# Learning an interface one swap at a time: a minibinder for an Aquimarina NUMOD1 protein

The target is a NUMOD1 domain-containing protein from Aquimarina.

Target sequence: MPSKTIKMDGREYYVVDKAVMKDLVHEAYIKEKTTTNQSVCTAKKAKEILGCRTTKFYQIQKDPKCKLRKSTVKGKYILASVHEELKRISNS

Starting binder: SRFGREFEQLLRDILQRVRSVRSERELQRLGREAAERLDDILERYEDEYEDEAEEVQEVSSEMVDRWLRVLIEAEDLFEEIMANQ

Folding the sequences together gives this model.
């Protein structure tokens, strides 16, 4: 539905129903939780996939272009991100 | 700890040996050797402790960060020495 707006303190605010706001928050929560359920791997496995030892493994993470992403599971990496980083290194 | 002492000795060795480097090729060789030595230290560290623990990974990452800073320092020293010849 088109949103309603109100003006307050020189700003324009959208007025949303409380139930709609809860649905939006719930959808954001589900999306984040689904992302955290991606396949994960150990640092050891990540190093095996990338073909590197510990020094290089942490050196590449200093690169702002690095595709590696840590999981919400402490000490684990998102497996897909390790493969993305392998592609990046291989194409450079 | 013994890993800390080995690590500190590696860092000192890099800065000491760079003074004897006479070419870019020799500098690159020193860098590769230093990386291999750090990896040997870190592998023993990770083997002795639970290597998948977040704390162990943080320490390993901090050692690499500091080693990188020392390599930058070594490069700067090399450039300074070469500029004064």
């Amino acid at each position: 539905m088109p949103s309603k707006t109100i003006k307050m303190d020189g700003r324009e605010y959208y007025v949303v129903d409380k139930a709609v706001m809860k649905d939006l928050v719930h959808e954001a929560y589900i999306k984040e939780k689904t992302t955290t359920n991606q396949s994960v791997c150990t640092a050891k496995k990540a190093k095996e996939i990338l073909g590197c030892r510990t020094t290089k493994f942490y050196q590449i993470q200093k690169d702002p272009k690095c595709k590696l992403r840590k999981s919400t599971v402490k000490g684990k990496y998102i497996l897909a991100s390790v493969h993305e980083e392998l592609k990046r290194i291989s194409n450079s | 700890s013994r890993f800390g002492r080995e690590f500190e000795q590696l860092l000192r060795d890099i800065l000491q040996r760079v003074r004897s480097v006479r070419s870019e090729r020799e500098l690159q060789r020193l860098g590769r050797e230093a990386a291999e030595r750090l990896d040997d230290i870190l592998e023993r560290y990770e083997d002795e402790y639970e290597d998948e623990a977040e704390e162990v990974q943080e320490v390993s990452s901090e050692m690499v960060d500091r080693w990188l800073r020392v390599l930058i320092e070594a490069e700067d020293l090399f450039e300074e020495i070469m500029a004064n010849q």

Every structure and outcome below is a computed prediction; none of it was measured in an assay.

## 1. Leu42Tyr/Val64Lys/Trp67Ser

Three of the binder's nonpolar contacts change at once. On helix 2, Leu42 rests against the target's Thr54. On helix 3, Val64 lies against the target's Tyr58 and Trp67 against its Thr55. Can a larger aromatic ring, a charged chain and a small polar one take over?

Result: Predicted binding is far weaker, and the starting design stays the best design so far. The model no longer places the binder with confidence, so there are no new contacts to read. A likely reason is the loss of nonpolar surface at 64 and 67, though the three swaps can't be separated.

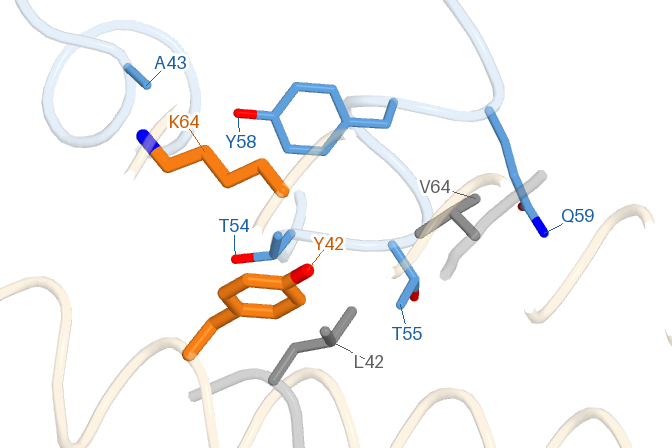
Leu42Tyr and Val64Lys, with the old side chains in gray, the new ones in orange and target residues including Thr54, Thr55 and Tyr58 in blue. These views use one predicted model apiece and draw its polar contacts as dashes; the discussion ignores those that don't recur across predictions.

## 2. Val64Asn

Now position 64 changes alone. Val64, in the middle of helix 3, lies against the target's Tyr58. Does a polar side chain of similar size serve as well?

Result: This design is far inferior by the score, and the starting design is kept. Again the binder has no reliable predicted placement. With only one swap made, the loss belongs to Asn64; its polar amide probably suits the face of Tyr58 less well than valine's nonpolar branches.

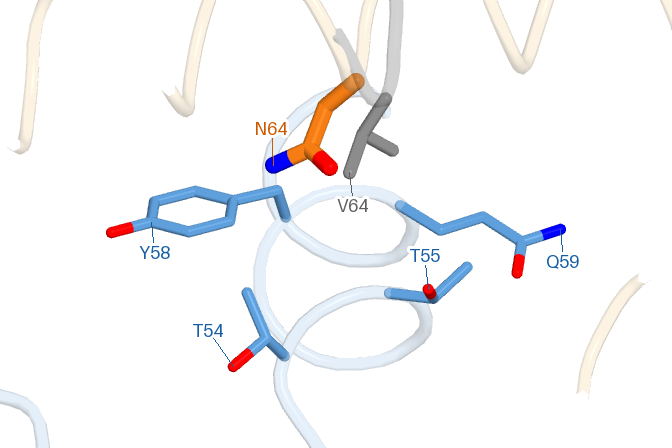
Val64Asn, laid onto the earlier design's pose, near target residues Tyr58, Thr55 and Gln59.

## 3. Ala35Ser/Asp39Glu/Asp40Glu

These swaps sit along helix 2. Ala35 only grazes the target's Thr55. Asp39 does much more: it forms a salt bridge with the target's Arg53, hydrogen-bonds to Thr55 and to the backbone of Thr54 and Thr55, and contacts both Arg53 and Thr55. Asp40 adds a second salt bridge with Arg53. Can glutamate, with the same charge on a longer chain, do aspartate's job?

Result: The modelled interaction gets weaker, and the starting design remains the one to build on. Glu39 keeps the hydrogen bonds but not the salt bridge, while Glu40 and Ser35 have no lasting contact with the target. The binder's Glu36 picks up a salt bridge with Arg53, but Leu38 and Glu46 lose packing. The extra length of glutamate may fit poorly here, although the serine swap clouds the comparison.

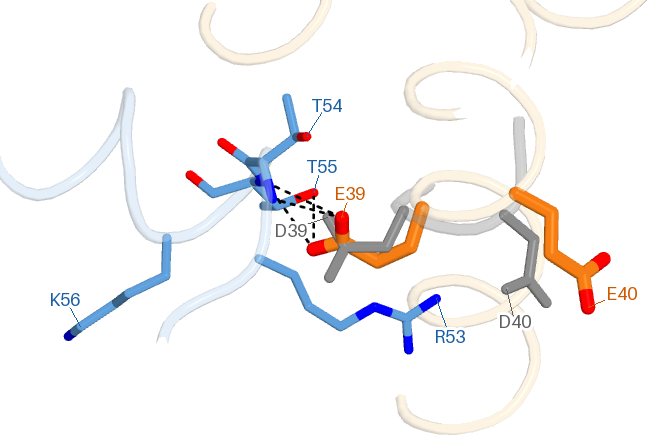
Asp39Glu and Asp40Glu beside the target's Arg53, Thr54 and Thr55.

## 4. Glu26Gln

Glu26 is on helix 2, away from the target, with no lasting contact to it. Does removing its negative charge matter?

Result: Predicted affinity is essentially unchanged, so the starting design stays in place. Gln26 doesn't touch the target either, which probably explains the indifference.

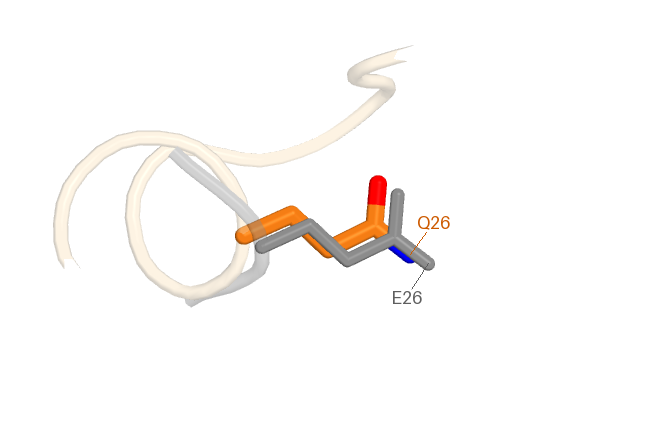
Glu26Gln, with no target residue close enough to be drawn.

## 5. Glu52His

Glu52 lies in the loop between helices 2 and 3. It rests against the target's Thr42 and its side chain hydrogen-bonds to the backbone of Ala43. Could histidine hold the same spot?

Result: The swap underperforms in silico, and the starting design carries on. His52 makes no lasting contact. Nearby, the binder's Gln57 trades its hydrogen bond to the Gly75 backbone for contacts with the target's Tyr77, and Glu46 no longer rests against Thr54. Losing glutamate's negatively charged, hydrogen-bonding group is the likeliest cause.

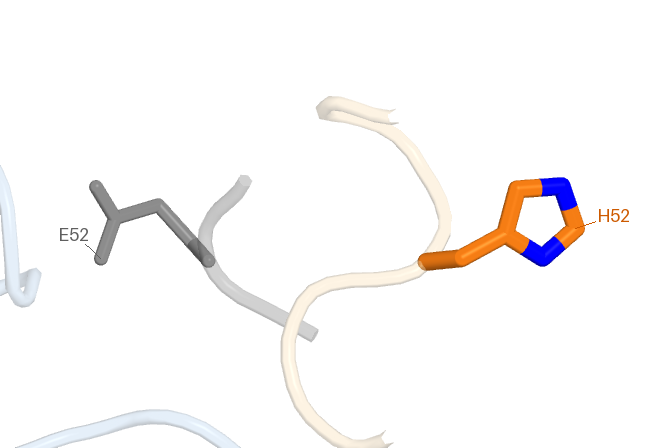
Glu52His, with the old binder laid onto the new pose and no target residue close enough to be drawn.

## 6. Glu46Asp/Glu54Asn/Ser61Asp

Glu46, on helix 2, pairs with the target's Lys47 in a salt bridge and both hydrogen-bonds to and rests against Thr54. On helix 3, Glu54 lies along the target's Lys74 and Ser61 touches Tyr58. Are these polar positions open to close relatives?

Result: The design is far worse in the predictions, and the starting design is retained. The pose is too uncertain to show which contacts survive. Aspartate's shorter chain may not reach as well from position 46, but any of the three swaps could be responsible.

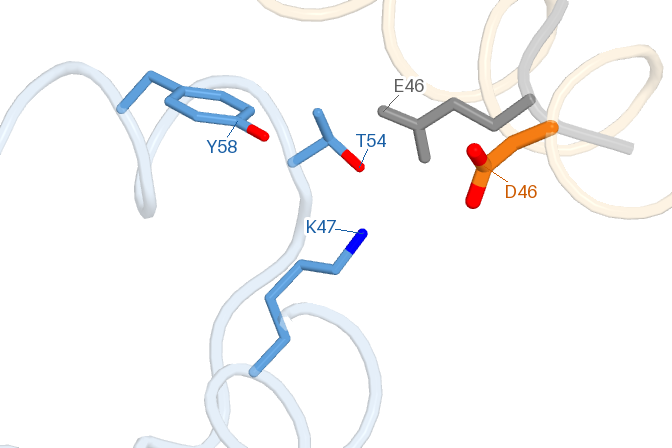
Glu46Asp beside the target's Lys47, Thr54 and Tyr58.

## 7. Leu38Lys

Leu38, on helix 2, rests against the target's Thr55. What happens if this nonpolar side chain becomes a long, positively charged one?

Result: Predicted binding drops sharply, and the starting design holds its place. The model loses confidence in where the binder sits. This is a single swap, so the cost is Lys38's own, probably because a charge replaces a nonpolar contact.

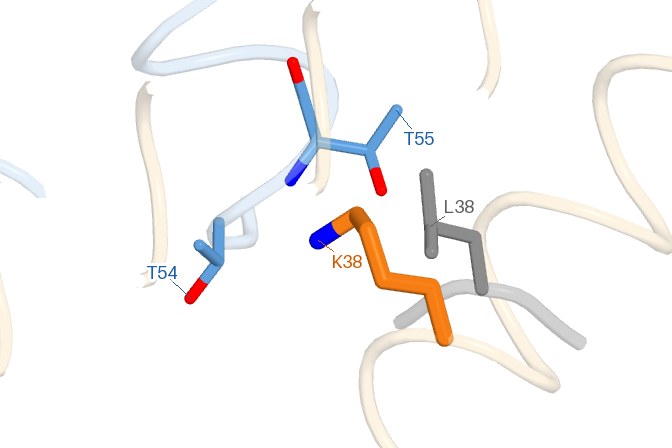
Leu38Lys, laid onto the earlier design's pose, near the target's Thr54 and Thr55.

## 8. Glu36Asp/Asp39Asn/Glu43Gln

All three residues are acids on helix 2 near the target's Arg53. Asp39 and Glu43 each form a salt bridge with it, and Asp39 also holds Thr54 and Thr55 through hydrogen bonds. Glu36 comes only marginally close. Can neutral amides replace two of the acids while the third gets shorter?

Result: The modelled interaction is much weaker, so the starting design is still the best design so far. No dependable pose emerges. Asn39 and Gln43 can still hydrogen-bond but carry no charge to balance Arg53, a plausible reason for the fall.

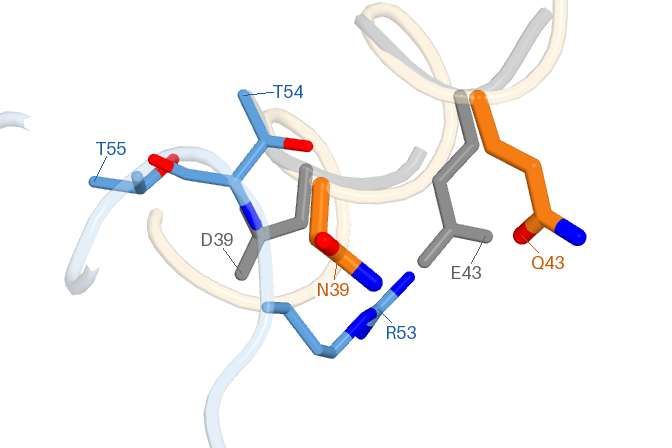
Asp39Asn and Glu43Gln, laid onto the earlier design's pose, facing the target's Arg53, Thr54 and Thr55.

## 9. Asp40Gln/Leu42Thr/Trp67Tyr

Asp40 forms a salt bridge with the target's Arg53, Leu42 rests against Thr54, and Trp67 rests against Thr55. Is a milder set of replacements tolerated?

Result: This design is inferior by the score, and the starting design stays. Thr42 and Tyr67 keep their predecessors' contacts, but Gln40 has only a faint one with Arg53. The binder's Glu36 gains a salt bridge there, while Glu46 loses its hold on Thr54. The missing charge at position 40 may contribute, but the swaps were made together.

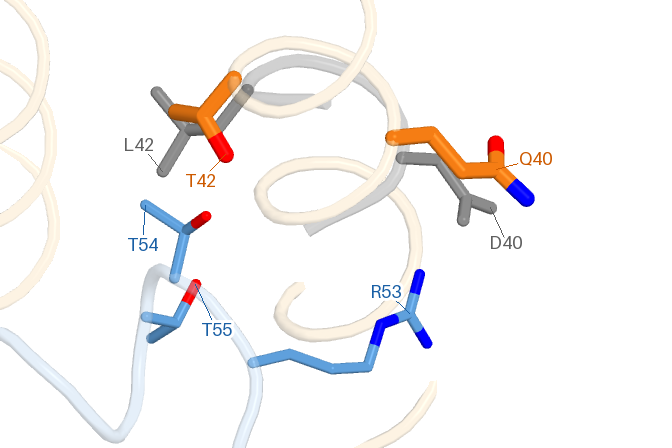
Asp40Gln and Leu42Thr near the target's Arg53, Thr54 and Thr55.

## 10. Glu54Asp/Gln57Leu/Asp65Tyr

This design changes three places on helix 3. Glu54 lies along the target's Lys74, Gln57 contacts Gly75 and hydrogen-bonds to its backbone, and Asp65 forms a salt bridge with Lys62. Would a more nonpolar helix do better?

Result: Predicted affinity falls a long way, leaving the starting design in front. The binder's position is no longer predicted with confidence. Leucine's side chain can't make the hydrogen bond that Gln57 made, which may be part of the problem.

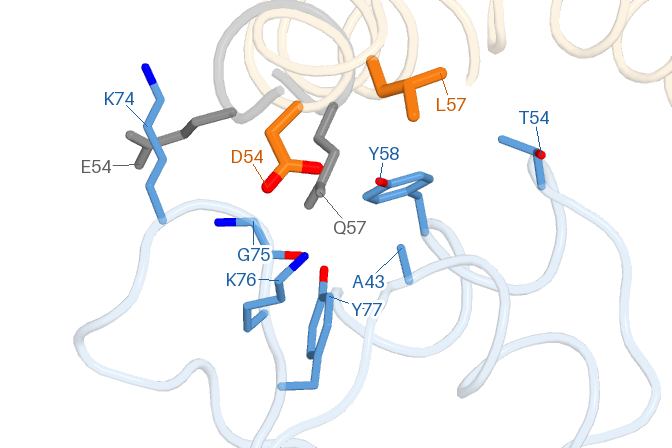
Glu54Asp and Gln57Leu near target residues including Lys74, Gly75 and Tyr77.

## 11. Glu43Asn/Glu52Met/Glu54Trp

Three glutamates give way here. Glu43 forms a salt bridge with the target's Arg53, Glu52 touches Thr42 and hydrogen-bonds to the Ala43 backbone, and Glu54 lies along Lys74. Can added bulk make up for lost charge?

Result: The design ranks far below the starting one, which is kept. Yet Trp54 spreads over the target's Lys70, Lys74, Gly75, Lys76 and Tyr77, and Asn43 hydrogen-bonds to Thr54. Met52 has only fleeting contacts, and the salt bridges to Arg53 from positions 40 and 43 are gone. That lost charge pairing may outweigh the tryptophan's wide contact, though the contacts alone don't settle it.

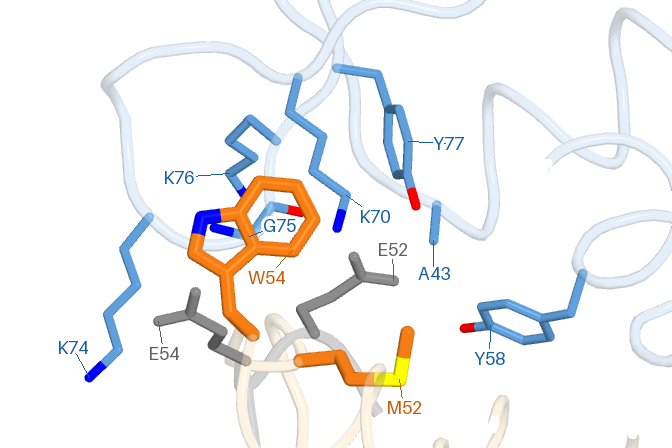
Glu52Met and Glu54Trp among target residues including Lys70, Lys74 and Tyr77.

## 12. Leu38Phe

Back to Leu38, which rests against the target's Thr55. If the position wants a nonpolar side chain, does a larger aromatic one work?

Result: Predicted binding is far weaker, and the starting design goes forward. The model gives no trustworthy placement. Phenylalanine is nonpolar too, so its size and shape are the likely trouble.

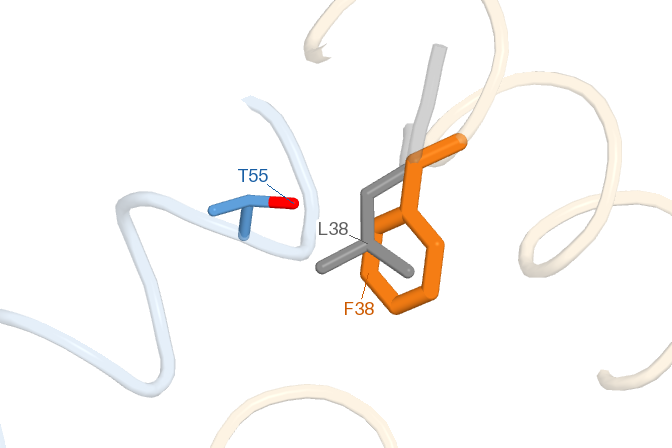
Leu38Phe near the target's Thr55.

## 13. Glu36Arg/Leu38Val/Glu54Tyr

Glu36 sits at the edge of contact with the target's Arg53, Leu38 rests against Thr55, and Glu54 lies along Lys74. How does this mix of reversed charge, trimmed bulk and added ring fare?

Result: It underperforms in silico, and the starting design is still the one to beat. Tyr54 keeps the contact with Lys74, but Val38 only brushes Thr55, and Asp39 loses its salt bridge with Arg53. Arg36 brings a positive charge close to the target's own arginine, which may disturb that pairing.

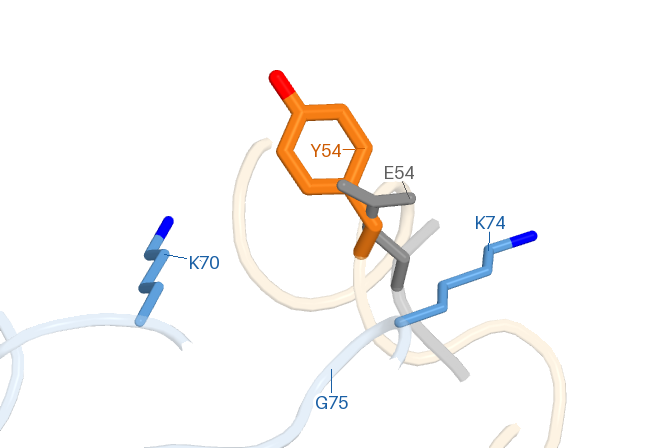
Glu54Tyr near the target's Lys70, Lys74 and Gly75.

## 14. Ala35Glu

Ala35, on helix 2, just reaches the target's Thr55. What does a longer, negatively charged side chain do there?

Result: Predicted affinity rises, and this becomes the best design so far. Glu35 rests firmly against Thr55. Elsewhere, the binder's Val64 also reaches Thr55, Ser61 hydrogen-bonds to Lys62, and Gln57 hydrogen-bonds to Tyr77. The longer side chain probably helps by filling space that alanine left open.

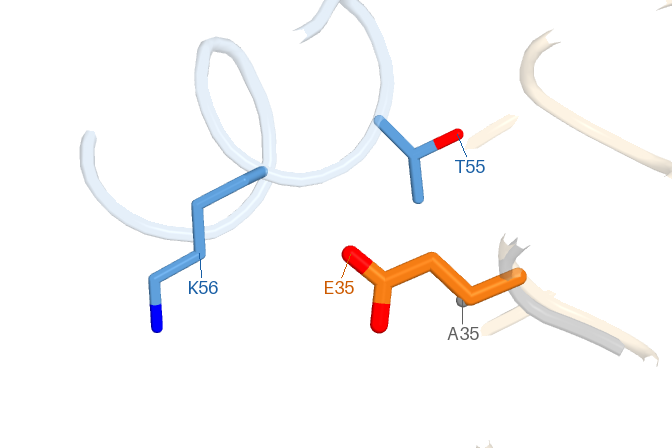
Ala35Glu beside the target's Thr55 and Lys56.

## 15. Leu42Glu

With Glu35 in place, attention returns to Leu42, which rests against the target's Thr54. Can an acid work here too?

Result: No: the modelled interaction gets far weaker, and the design with Glu35 is kept. Its pose can't be read with confidence. The single swap points to position 42 itself, where a charged group is probably a poor substitute for leucine's nonpolar side chain.

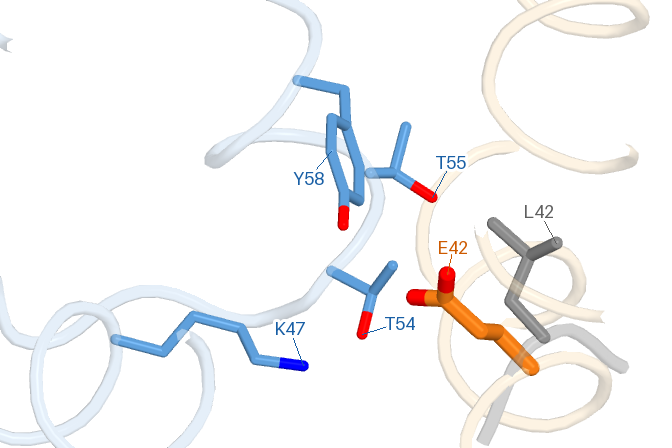
Leu42Glu, laid onto the earlier design's pose, near target residues Lys47, Thr54 and Thr55.

## 16. Ser60Ala/Asp65Gly/Leu68Met

These helix 3 residues face the target's Tyr58, Lys62 and Gln59. Ser60 touches Tyr58, Asp65 contacts Lys62 and forms a salt bridge with it, and Leu68 rests against Gln59. Is giving up that salt bridge affordable?

Result: The design is superior by the score and becomes the new best design so far. Ala60 keeps its contact with Tyr58, and Met68 touches both Gln59 and Lys62. Gly65 has almost no contact left, but the backbone of the binder's Ser61 now hydrogen-bonds to Lys62. Methionine's long, flexible side chain may help offset the lost charge pair, though the gain belongs to the three swaps together.

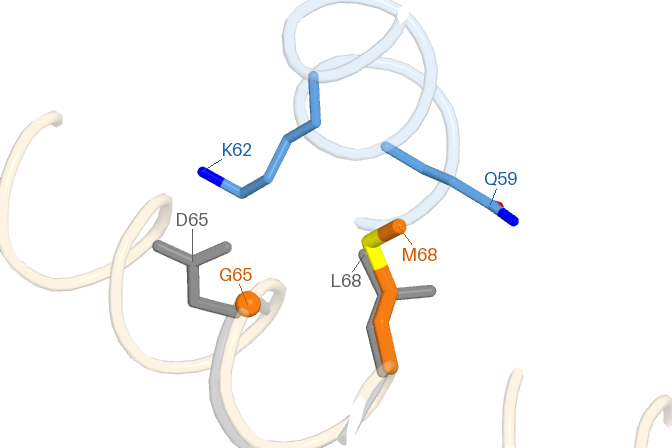
Asp65Gly and Leu68Met near the target's Gln59 and Lys62.

## 17. Glu33Gln/Glu52Arg/Val59Ala

Glu33 and Val59 have no lasting contact with the target. Glu52, in the loop, now forms a salt bridge with Lys76 as well as resting against Thr42. Does reversing its charge, alongside two quieter changes, help?

Result: Predicted binding is weaker, and the design from the previous round stays in the lead. Arg52 makes no lasting contact, and Glu46 loses its packing against Thr54. Arginine has the same charge as Lys76, so repulsion is a reasonable suspect.

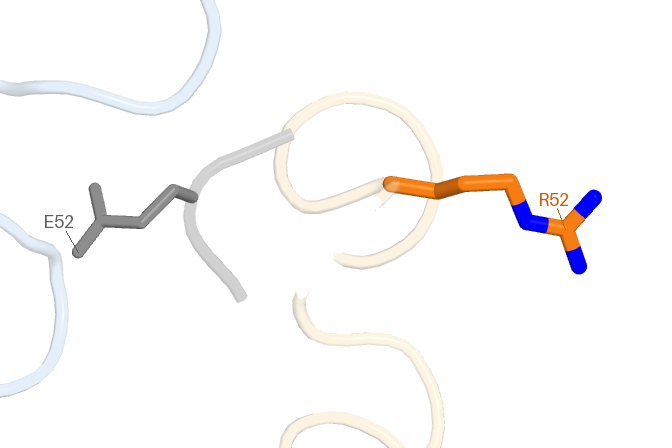
Glu52Arg, with the old binder laid onto the new pose and no target residue close enough to be drawn.

## 18. Glu35Asp/Asp39Asn/Leu42Phe

The last design returns to helix 2. Glu35 rests against the target's Thr55, Asp39 holds Arg53, Thr54 and Thr55, and Leu42 touches Thr54. Can all three be refined?

Result: The trio is inferior by the score, so it isn't carried forward. Asp35 hydrogen-bonds to Thr55, and Phe42 reaches both Thr54 and Thr55. Asn39 keeps every contact except the salt bridge with Arg53, and Trp67 loses its contact with Thr55. The missing charge at position 39 is a likely contributor, not a proven one.

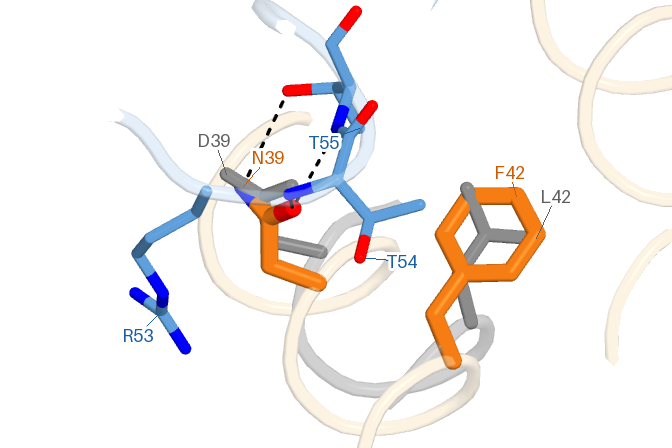
Asp39Asn and Leu42Phe near the target's Arg53, Thr54 and Thr55.

## The best design

The best design overall is the one from round 16, carrying Ala35Glu, Ser60Ala, Asp65Gly and Leu68Met. Its predicted binding is far stronger than the starting design's.

Final binder: SRFGREFEQLLRDILQRVRSVRSERELQRLGREAEERLDDILERYEDEYEDEAEEVQEVASEMVGRWMRVLIEAEDLFEEIMANQ

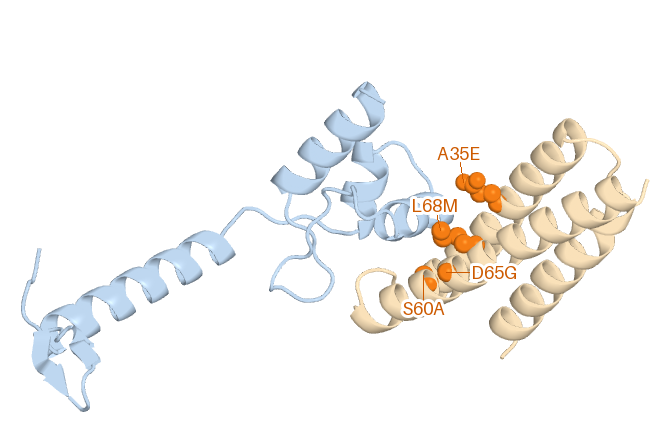
The whole final complex, with the target in pale blue, the binder in pale orange and the changed side chains as orange spheres.

## What this target wants from a binder

The predictions favor a nonpolar core flanked by acids. Leu38, Leu42 and Val64 carry that core against the target's Thr54, Thr55 and Tyr58. Single swaps to Lys or Phe at 38, Glu at 42 and Asn at 64 are all heavily penalized, so polar or charged replacements are best avoided, and at 38 so is a bulky ring. Trp67 seems worth keeping, but it was only changed alongside other residues.

Around the core, the target is positively charged. Asp39, Asp40 and Glu43 face Arg53, Glu46 faces Lys47, and Glu52 faces Lys76. No design that altered any of them improved, and Glu52His was worse by itself; the others changed only in groups, so their separate worth is less certain. Keeping the negative charge looks sensible, and so does keeping the exact acid, since exchanging Asp for Glu or Glu for Asp didn't help in the combinations tried.

Not every charge pair is essential. Asp65 gave up its salt bridge with Lys62 in a design that improved, together with Ala60 and Met68. Nor is more contact always better: Trp54 touched much of the target in a design that fell far behind. The clearest single gain is Glu35, where a side chain long enough to rest against Thr55 replaces one that was too short.